# Substitutions in a nanobody directed at a RelE/ParE family toxin

The target was a type II toxin-antitoxin system RelE/ParE family toxin from Micrococcales.

Target sequence: MTSEHAEHPEAGAELFAAAERLEEAQPGLGHALFAAVREAISAIERYPDAWPPLTGWEREPVVRAKGTTRFPFRVIYVVNEGVPVILAYAHERQRPGYWRRRYDGILGR

Starting nanobody (VHH), numbered sequentially along the chain: EVQLVESGGGLVQAGGSLRLSCVASGIDLSAWYVAWYRQPPGNERDWVATIYDDYTLYADSVKGRFTVSRDNAKNTLYLQMNSLEPEDTATYYCWDSSKKIWGQGTLVTVSS

Computed backbone of the complex, before any changes:
């Protein structure tokens, strides 16, 4: 498998913060979040255009979301030059589009 | 060839310390998260510690006693184990999430 992805630093930081909170709530649960996210990322890497465009986002390039199993998180990403770039690991209760500056930063806007 | 090779296991008395290493070849350990697991004799493989970038998570049973670290220049994952207990006796494995591969394991035996 030669799939790959890139990740915005703020997305990585928020994933760890979420995993840390989950681990505090129940031992092993933070690690389980990393595992669930890895599976979602693998799906994105294999089929980067297969997952639904984010509802209400009308800018190009299209922002897509892939849900995680077990956890109320979605992997928010954009395909840039053929490579998926992860913008956020968004909890379902997060305000839509809170990652907008990350999108602008990746695209040089 | 892609592989992970653990080393540093051995026999140690309770209260002692060991440092495990996992050297990767053909794979970049910094690509995503890596983890240590252990398999006690006759039991299933249990999660021990995870490192992602500079962030670390630990199982409750090892928190405060074990430290996971990664040297990206040497493509090596470490597990520093302090205050070892007989319950820490297990074969220790490293796991790379990006290629989904295991090392072959290194045995740690903690005697009373």
């Amino acid at each position: 498998m030669t799939s790959e992805h890139a990740e915005h630093p703020e997305a990585g930081a928020e994933l760890f913060a979420a995993a840390e909170r989950l681990e505090e709530a129940q031992p092993g649960l933070g690690h389980a979040l990393f595992a669930a996210v890895r599976e979602a990322i693998s799906a994105i890497e294999r089929y980067p255009d297969a997952w639904p465009p984010l509802t209400g986002w009308e800018r190009e390039p299209v922002v897509r979301a892939k849900g995680t199993t077990r956890f109320p998180f979605r992997v928010i990403y954009v395909v840039n030059e053929g490579v998926p770039v992860i913008l956020a690991y968004a909890h379902e209760r997060q305000r839509p589009g809170y990652w907008r500056r990350r999108y602008d930063g990746i695209l040089g806007r | 060839e892609v592989q992970l090779v653990e080393s540093g296991g051995g026999l140690v008395q309770a209260g002692g310390s060991l440092r495990l290493s996992c050297v990767a070849s053909g794979i970049d350990l910094s690509a995503w998260y890596v983890a240590w697991y252990r398999q006690p004799p006759g039991n299933e493989r249990d999660w021990v510690a995870t490192i992602y970038d500079d962030y670390t998570l630990y199982a409750d049973s090892v928190k405060g006693r074990f430290t996971v670290s990664r040297d990206n220049a040497k493509n090596t994952l470490y597990l520093q184990m302090n205050s070892l207990e007989p319950e820490d006796t297990a074969t220790y494995y490293c796991w790379d999430s990006s290629k989904k591969i295991w090392g072959q394991g290194t045995l740690v035996t903690v005697s009373s």

All structures and binding outcomes described here were predicted by computation, and none came from an assay.

## 1. Candidate Y58D

Y58D replaced a tyrosine in the binder's CDR2 that only grazed target E23. When the aspartate was put into the binder, predicted affinity fell, and the starting design remained the current lead. D58 was just as marginal a contact, while binder Y33 lost its packing against target H31. An acid near the target's glutamate may have been electrostatically unfavorable, although so slight a contact left the cause uncertain.

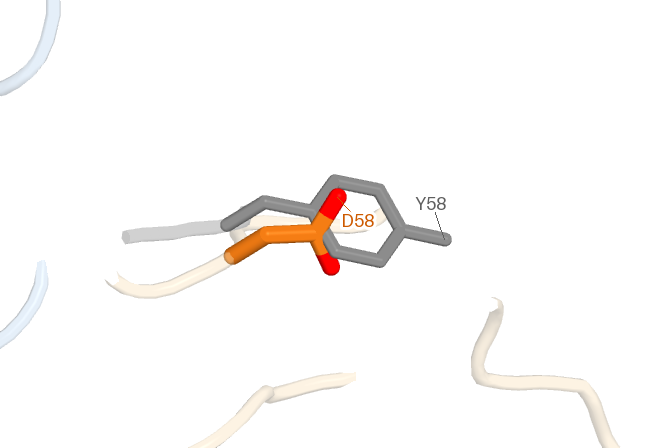
Binder substitution Y58D, with the old side chain gray and the new one orange; target residues, blue in close-ups, were too distant to be drawn here. Dashes in these pictures mark polar contacts in a single prediction; a bond that most other predictions lack is treated as absent in the text.

## 2. Candidate Y33N

Y33N removed a CDR1 ring that lay against H31, F34 and A35 on a target helix. Compared with the current lead, it was predicted to reduce affinity greatly. The complex could no longer be modelled with confidence. A short, polar asparagine probably could not cover the helical surface as the broad ring had.

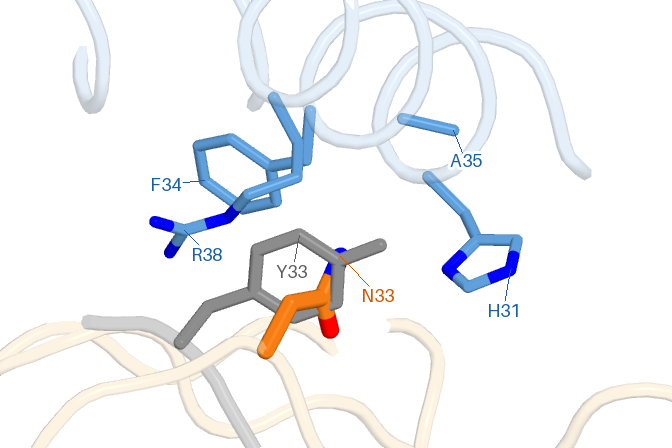
Binder substitution Y33N beside target H31, F34, A35 and R38.

## 3. Candidate W32Y

W32Y exchanged one aromatic residue for another in CDR1, where the tryptophan nestled among target H5, L15, F34, V37, R38 and I41. The computed effect on binding was strongly unfavorable, and no reliable binding mode emerged. This largely hydrophobic site appeared to need the full indole, which a single phenolic ring would fill poorly.

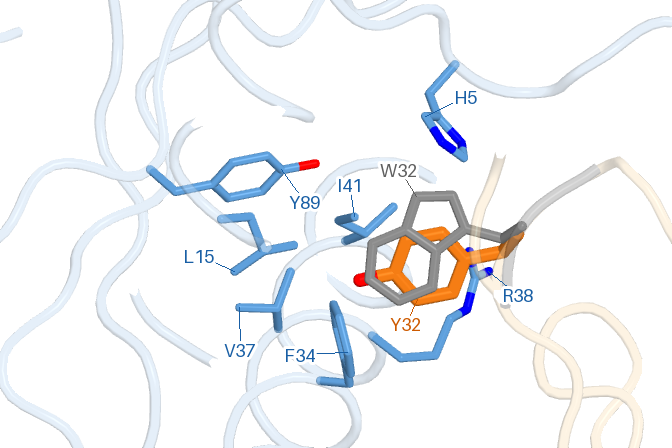
Binder substitution W32Y among target residues including L15, F34, V37, R38 and I41.

## 4. Candidate Y33D/A35L/K99F

This candidate altered binder Y33, which covered target H31, F34 and A35; the binder's own A35 in CDR1, which brushed target H31; and K99 in CDR3, which had no persistent partner. Relative to the current lead, modelled binding deteriorated sharply. No dependable structure was obtained. Losing the ring at position 33 could have sufficed, given Y33N, but the individual effects were not separable.

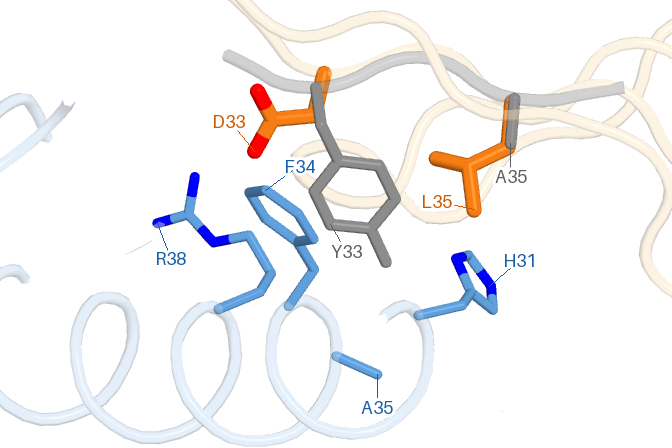
Binder substitutions Y33D/A35L, overlaid on the earlier design's pose, with target H31, F34, A35 and R38.

## 5. Candidate T56I/Y58F/S97T

In CDR2, T56 and Y58 made only glancing contact with target F16 and E23, respectively, while S97 in CDR3 rested against target R38. When T56I/Y58F/S97T was introduced, predicted affinity fell steeply. The binder's placement became uncertain despite the modest chemical changes. The added methyl group at position 97 might have crowded the target arginine, but either CDR2 substitution could also have been responsible.

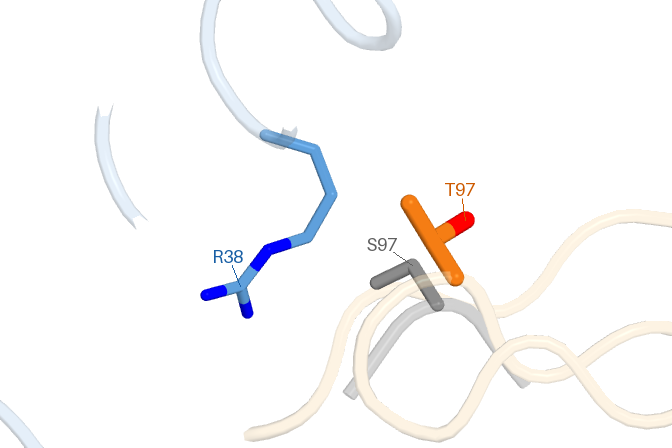
Binder substitution S97T, overlaid on the earlier design's pose, with target R38.

## 6. Candidate Y55K/S98T/K99R

Binder Y55 in CDR2 lay against target A13 and F16; in CDR3, S98 skimmed target R38 and K99 made no lasting contact. Compared with the current lead, Y55K/S98T/K99R was predicted to enhance affinity greatly. The candidate became the current lead, and all three substitutions were carried forward.

K55 kept the contact with target F16 but not A13, T98 remained peripheral, and R99 still had no regular partner. The gains appeared elsewhere: binder W32 formed a hydrogen bond to target E7, binder Y33 reached target R38, and binder Y52 met target F16. The lysine's methylene chain may have replaced some of the ring's packing while its charge suited a target face bearing E7, E20 and E23. No substitution was tested alone, however, so none could be credited individually.

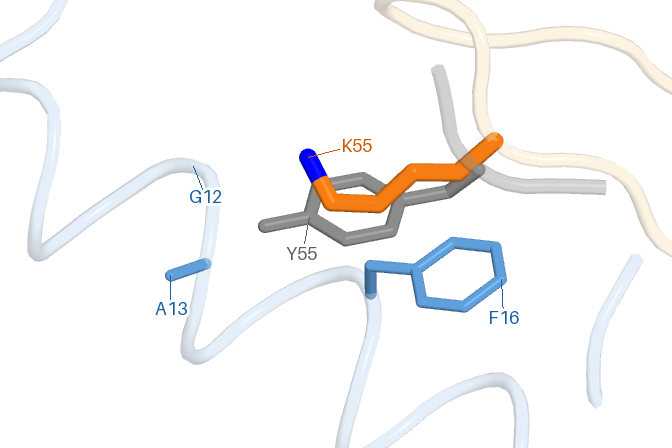
Binder substitution Y55K beside target G12, A13 and F16.

## 7. Candidate W32Y

W32Y was examined again in the new background, where the tryptophan hydrogen-bonded to target E7 as well as contacting target H5, L15, F34, V37, R38 and I41. Its predicted effect on binding was highly unfavorable. Y32 retained only target R38 and I41, and binder Y52 and L57 both lost contact with target F16. The smaller ring seemed unable to span the site, and the losses in CDR2 suggested that the tryptophan also helped to seat the neighboring loop.

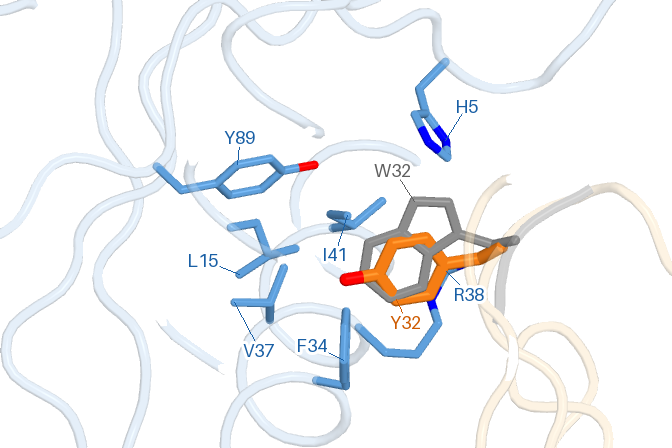
Binder substitution W32Y with target H5, L15, F34, V37, R38, I41 and Y89.

## 8. Candidate Y33Q/L57K/Y58L

In the current lead, Y33 covered target H31, F34, A35 and R38, L57 in CDR2 sat among target F16, E20, E23, G30 and F34, and binder Y58 just reached target E23. With Y33Q/L57K/Y58L, computed binding deteriorated severely, and no trustworthy complex was found. The simultaneous loss of aromatic and aliphatic packing was a plausible cause. Any attraction between K57 and the target's glutamates was evidently too little to rescue the combination.

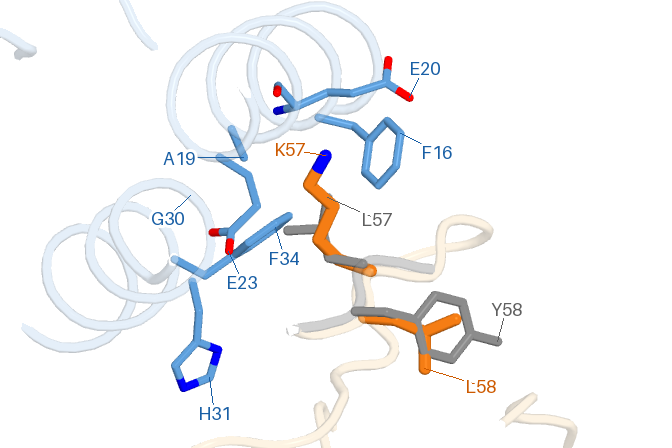
Binder substitutions L57K/Y58L, overlaid on the earlier design's pose, near target F16, E20, E23 and F34.

## 9. Candidate Y52Q/K55F/L57Q

These substitutions all fell in CDR2. Y52 hydrogen-bonded to target E7 and touched target G12, F16 and F34; K55 leaned on target F16; and L57 occupied the patch between target F16 and F34. When Y52Q/K55F/L57Q was put into the binder, predicted affinity dropped far below that of the current lead. New contacts could not be assigned reliably. Polar glutamines may have been poor partners for the target's phenylalanines, though a cost from K55F could not be excluded.

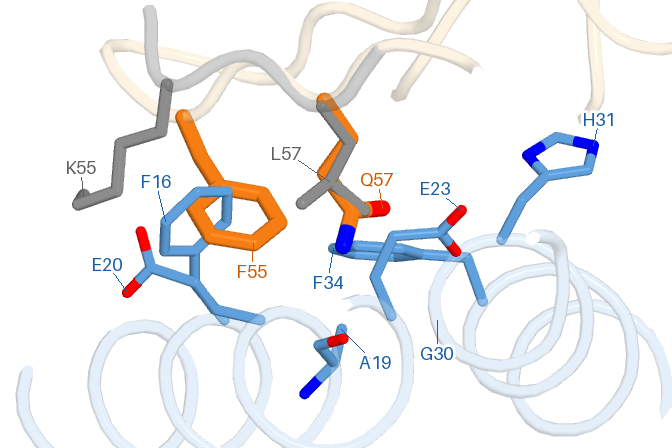
Binder substitutions K55F/L57Q, overlaid on the earlier design's pose, near target F16, E20, E23 and F34.

## 10. Candidate T50R/L57G/S97A

Binder T50 in CDR2 hydrogen-bonded to target H31, binder L57 contacted the patch around target F16 and F34, and binder S97 adjoined target R38. Compared with the current lead, T50R/L57G/S97A was predicted to reduce affinity drastically. The model gave no convincing arrangement of the two proteins. Arginine may have been too long for the threonine's place, glycine removed the leucine's packing surface, and alanine lacked the serine hydroxyl; any of these could have contributed.

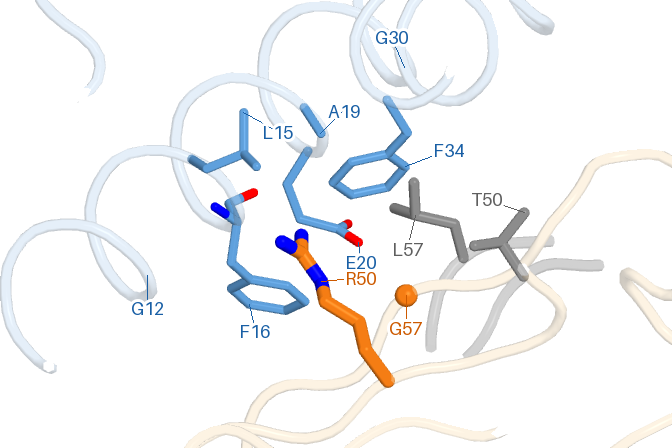
Binder substitutions T50R/L57G with target residues including L15, F16, E20, G30 and F34.

## 11. Candidate S97G

S97G deleted the small CDR3 side chain that rested against target R38. The computed effect on binding was strongly unfavorable, and the bound orientation was left unresolved. Glycine may have both removed a close contact and made the short loop more flexible, since the contact alone hardly explained so large a loss.

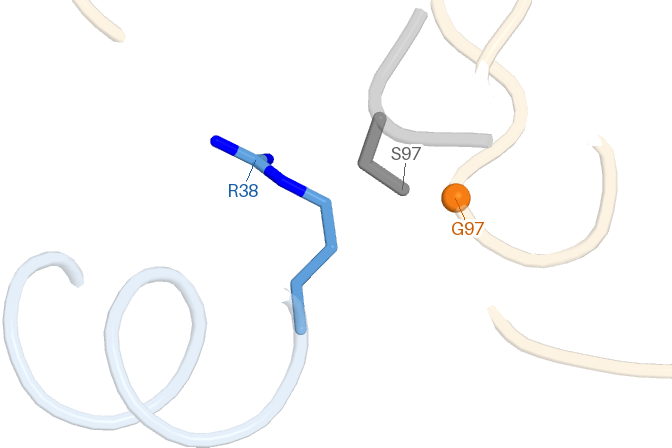
Binder substitution S97G beside target R38.

## 12. Candidate V34M

V34M lengthened a CDR1 side chain that had no consistent contact with the target. Relative to the current lead, predicted binding improved, and the candidate took its place, carrying V34M forward with Y55K/S98T/K99R. M34 made no consistent contact either, so the interface did not explain the gain. This position usually faces the nanobody core, where methionine might have better supported the loop bearing W32 and Y33.

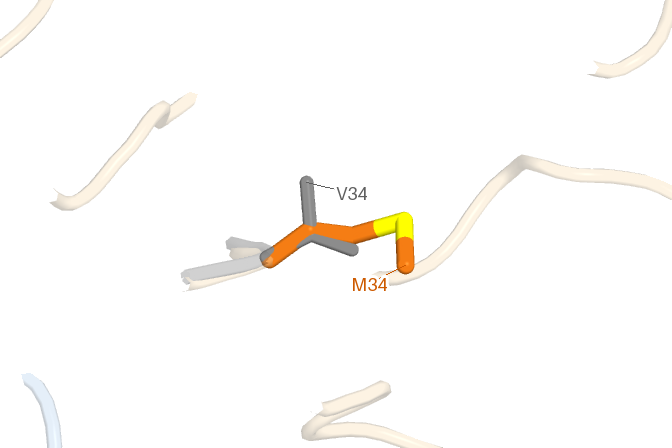
Binder substitution V34M, with no target residue near enough to be drawn.

## 13. Candidate S97D

S97D placed an acid where the serine had contacted target R38. When it was introduced, predicted affinity fell sharply. No credible complex was obtained, and thus no evidence of a salt bridge to the arginine. Taken with S97G, the result suggested a closely fitted position at which serine's size and hydroxyl mattered more than a complementary charge.

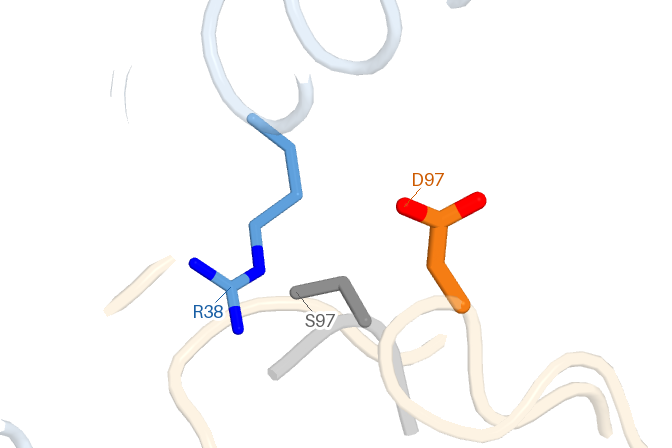
Binder substitution S97D next to target R38.

## 14. Candidate L57W

L57W enlarged the CDR2 residue lodged among target F16, E20, E23, G30 and F34. Compared with the current lead, it was predicted to reduce affinity greatly. The nanobody could not be positioned with any certainty. The indole was probably too bulky for this space between target helices, implying that hydrophobicity was insufficient without a matching shape.

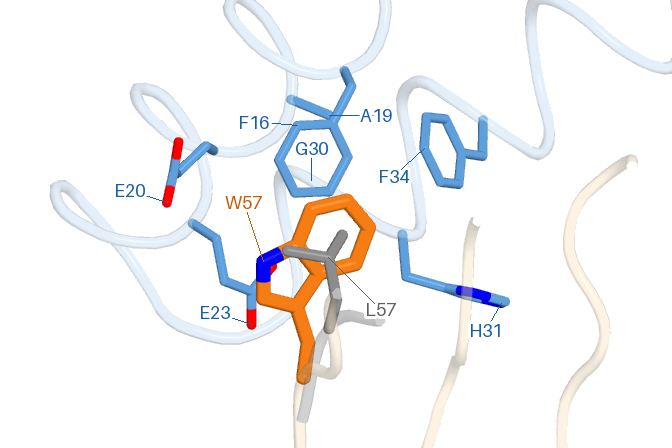
Binder substitution L57W among target residues including F16, E20, E23, G30 and F34.

## 15. Candidate Y52K

Y52K replaced the CDR2 tyrosine that hydrogen-bonded to target E7 and lay against target G12, F16 and F34. Its predicted effect on binding was essentially null, and the current lead was retained.

K52 formed a salt bridge with target E7 and kept target F34, while giving up target G12 and F16. Binder T50 gained contact with target F34, but binder D53 came close to the like-charged target E7. The new ion pair and contact may have roughly offset the lost ring packing and this repulsion.

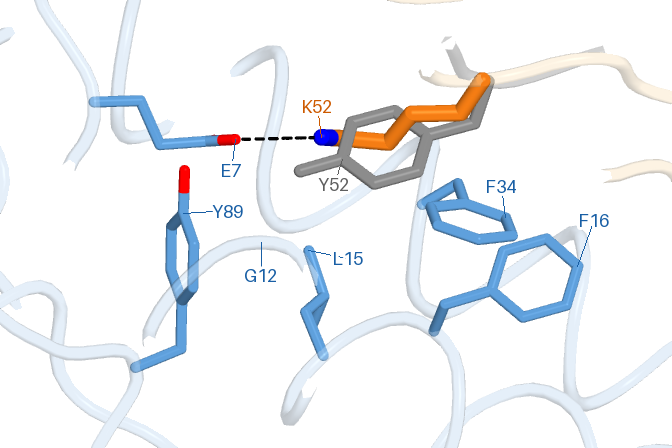
Binder substitution Y52K with target E7, G12, L15, F16, F34 and Y89.

## 16. Candidate Y33L

Y33L put an aliphatic side chain in place of the CDR1 ring spanning target H31, F34, A35 and R38. Relative to the current lead, modelled binding deteriorated greatly, leaving no well-defined interface to inspect. Because nonpolar leucine and polar asparagine had each fared poorly, the position appeared to depend on tyrosine's reach and flat aromatic face.

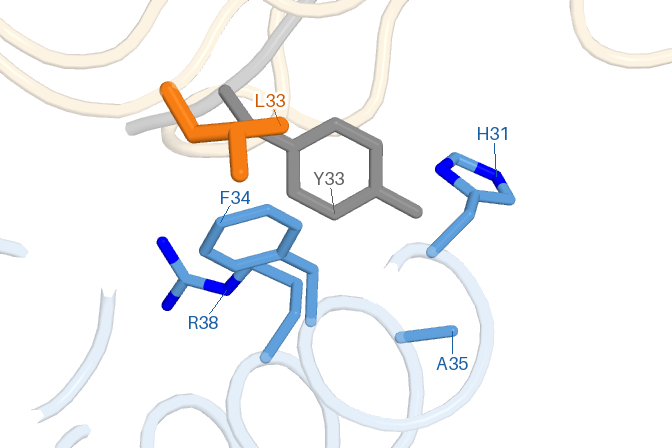
Binder substitution Y33L beside target H31, F34, A35 and R38.

## 17. Candidate Y58T

Y58T shortened the CDR2 residue that lay at the fringe of target E23. When threonine was put into the binder, predicted affinity held about level, and the substitution was not carried forward. T58 made the same faint contact. The ring therefore seemed dispensable, and the earlier cost of Y58D more likely arose from aspartate itself, perhaps its charge, although the two were tested in different backgrounds.

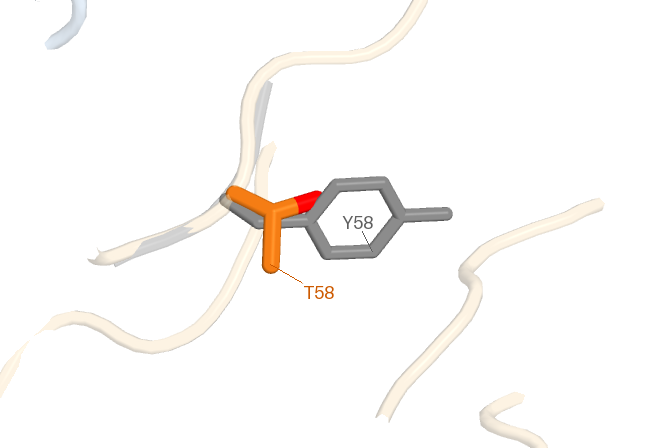
Binder substitution Y58T, with no target residue close enough to appear.

## 18. Candidate W32Q/L57N/K100R

Binder W32 hydrogen-bonded to target E7 and filled the site formed by target L15, F34, V37, R38 and I41, while binder L57 lay between target F16 and F34. K100 in CDR3 made a salt bridge with target E39 and a hydrogen bond to target S42, close to the like-charged target R38. Compared with the current lead, W32Q/L57N/K100R was predicted to reduce affinity severely. The resulting model was too uncertain to yield contacts. Replacing two hydrophobic anchors with amides was the likeliest cause, and the effect of K100R itself remained unknown.

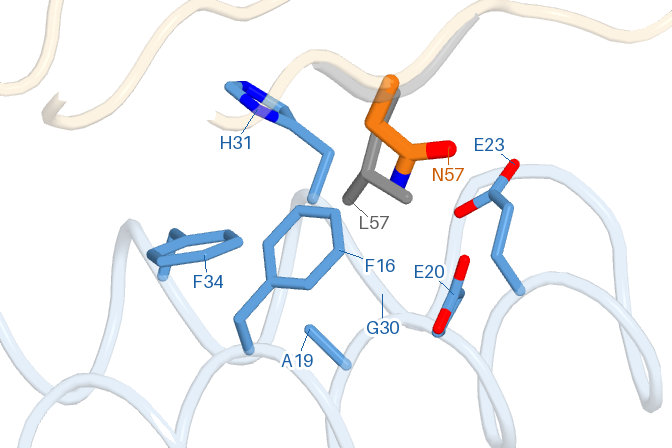
Binder substitution L57N, overlaid on the earlier design's pose, near target F16, E20, E23 and F34.

## The final design and the target's preferences

The best design overall carried V34M/Y55K/S98T/K99R. It was predicted to bind far better than the starting nanobody, and its interface was modelled with confidence.

Final sequence: EVQLVESGGGLVQAGGSLRLSCVASGIDLSAWYMAWYRQPPGNERDWVATIYDDKTLYADSVKGRFTVSRDNAKNTLYLQMNSLEPEDTATYYCWDSTRKIWGQGTLVTVSS

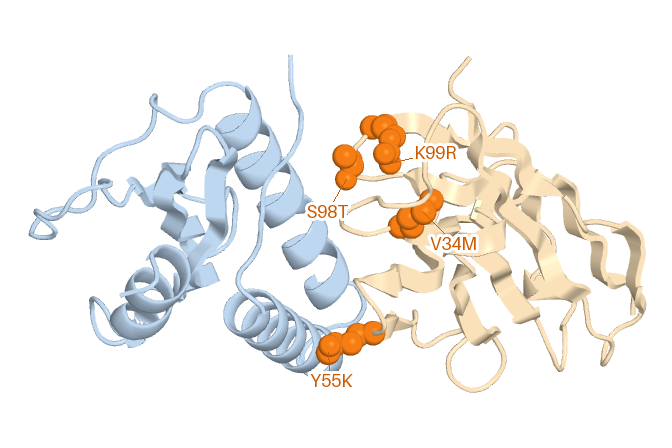
The whole final complex, with the target pale blue, the binder pale orange and the side chains of V34M/Y55K/S98T/K99R as orange spheres.

The predictions favored a binder that preserved closely fitted side chains against the target helices bearing F16 and F34. These were a tryptophan at binder position 32 for the hydrophobic site around target L15, V37 and I41; a tyrosine at 33 across target H31 to R38; a leucine at 57 between the helices; and a serine at 97 against target R38. Position 52 accepted tyrosine or lysine, each of which engaged both target E7 and F34. Binder Y37, W47 and T50 hydrogen-bonded to target H31, and in the final model binder T98 and K100 added polar contacts with target R38, E39 and S42, although none of these binder residues was varied alone.

The predicted gains came from around these anchors, through methionine at 34 and the combination of lysine at 55, threonine at 98 and arginine at 99. Position 58 tolerated threonine, but aspartate there was disfavored. Above all, the predictions favored avoiding a smaller ring at 32, a nonaromatic residue at 33, a side chain as bulky as tryptophan at 57, and glycine or aspartate at 97.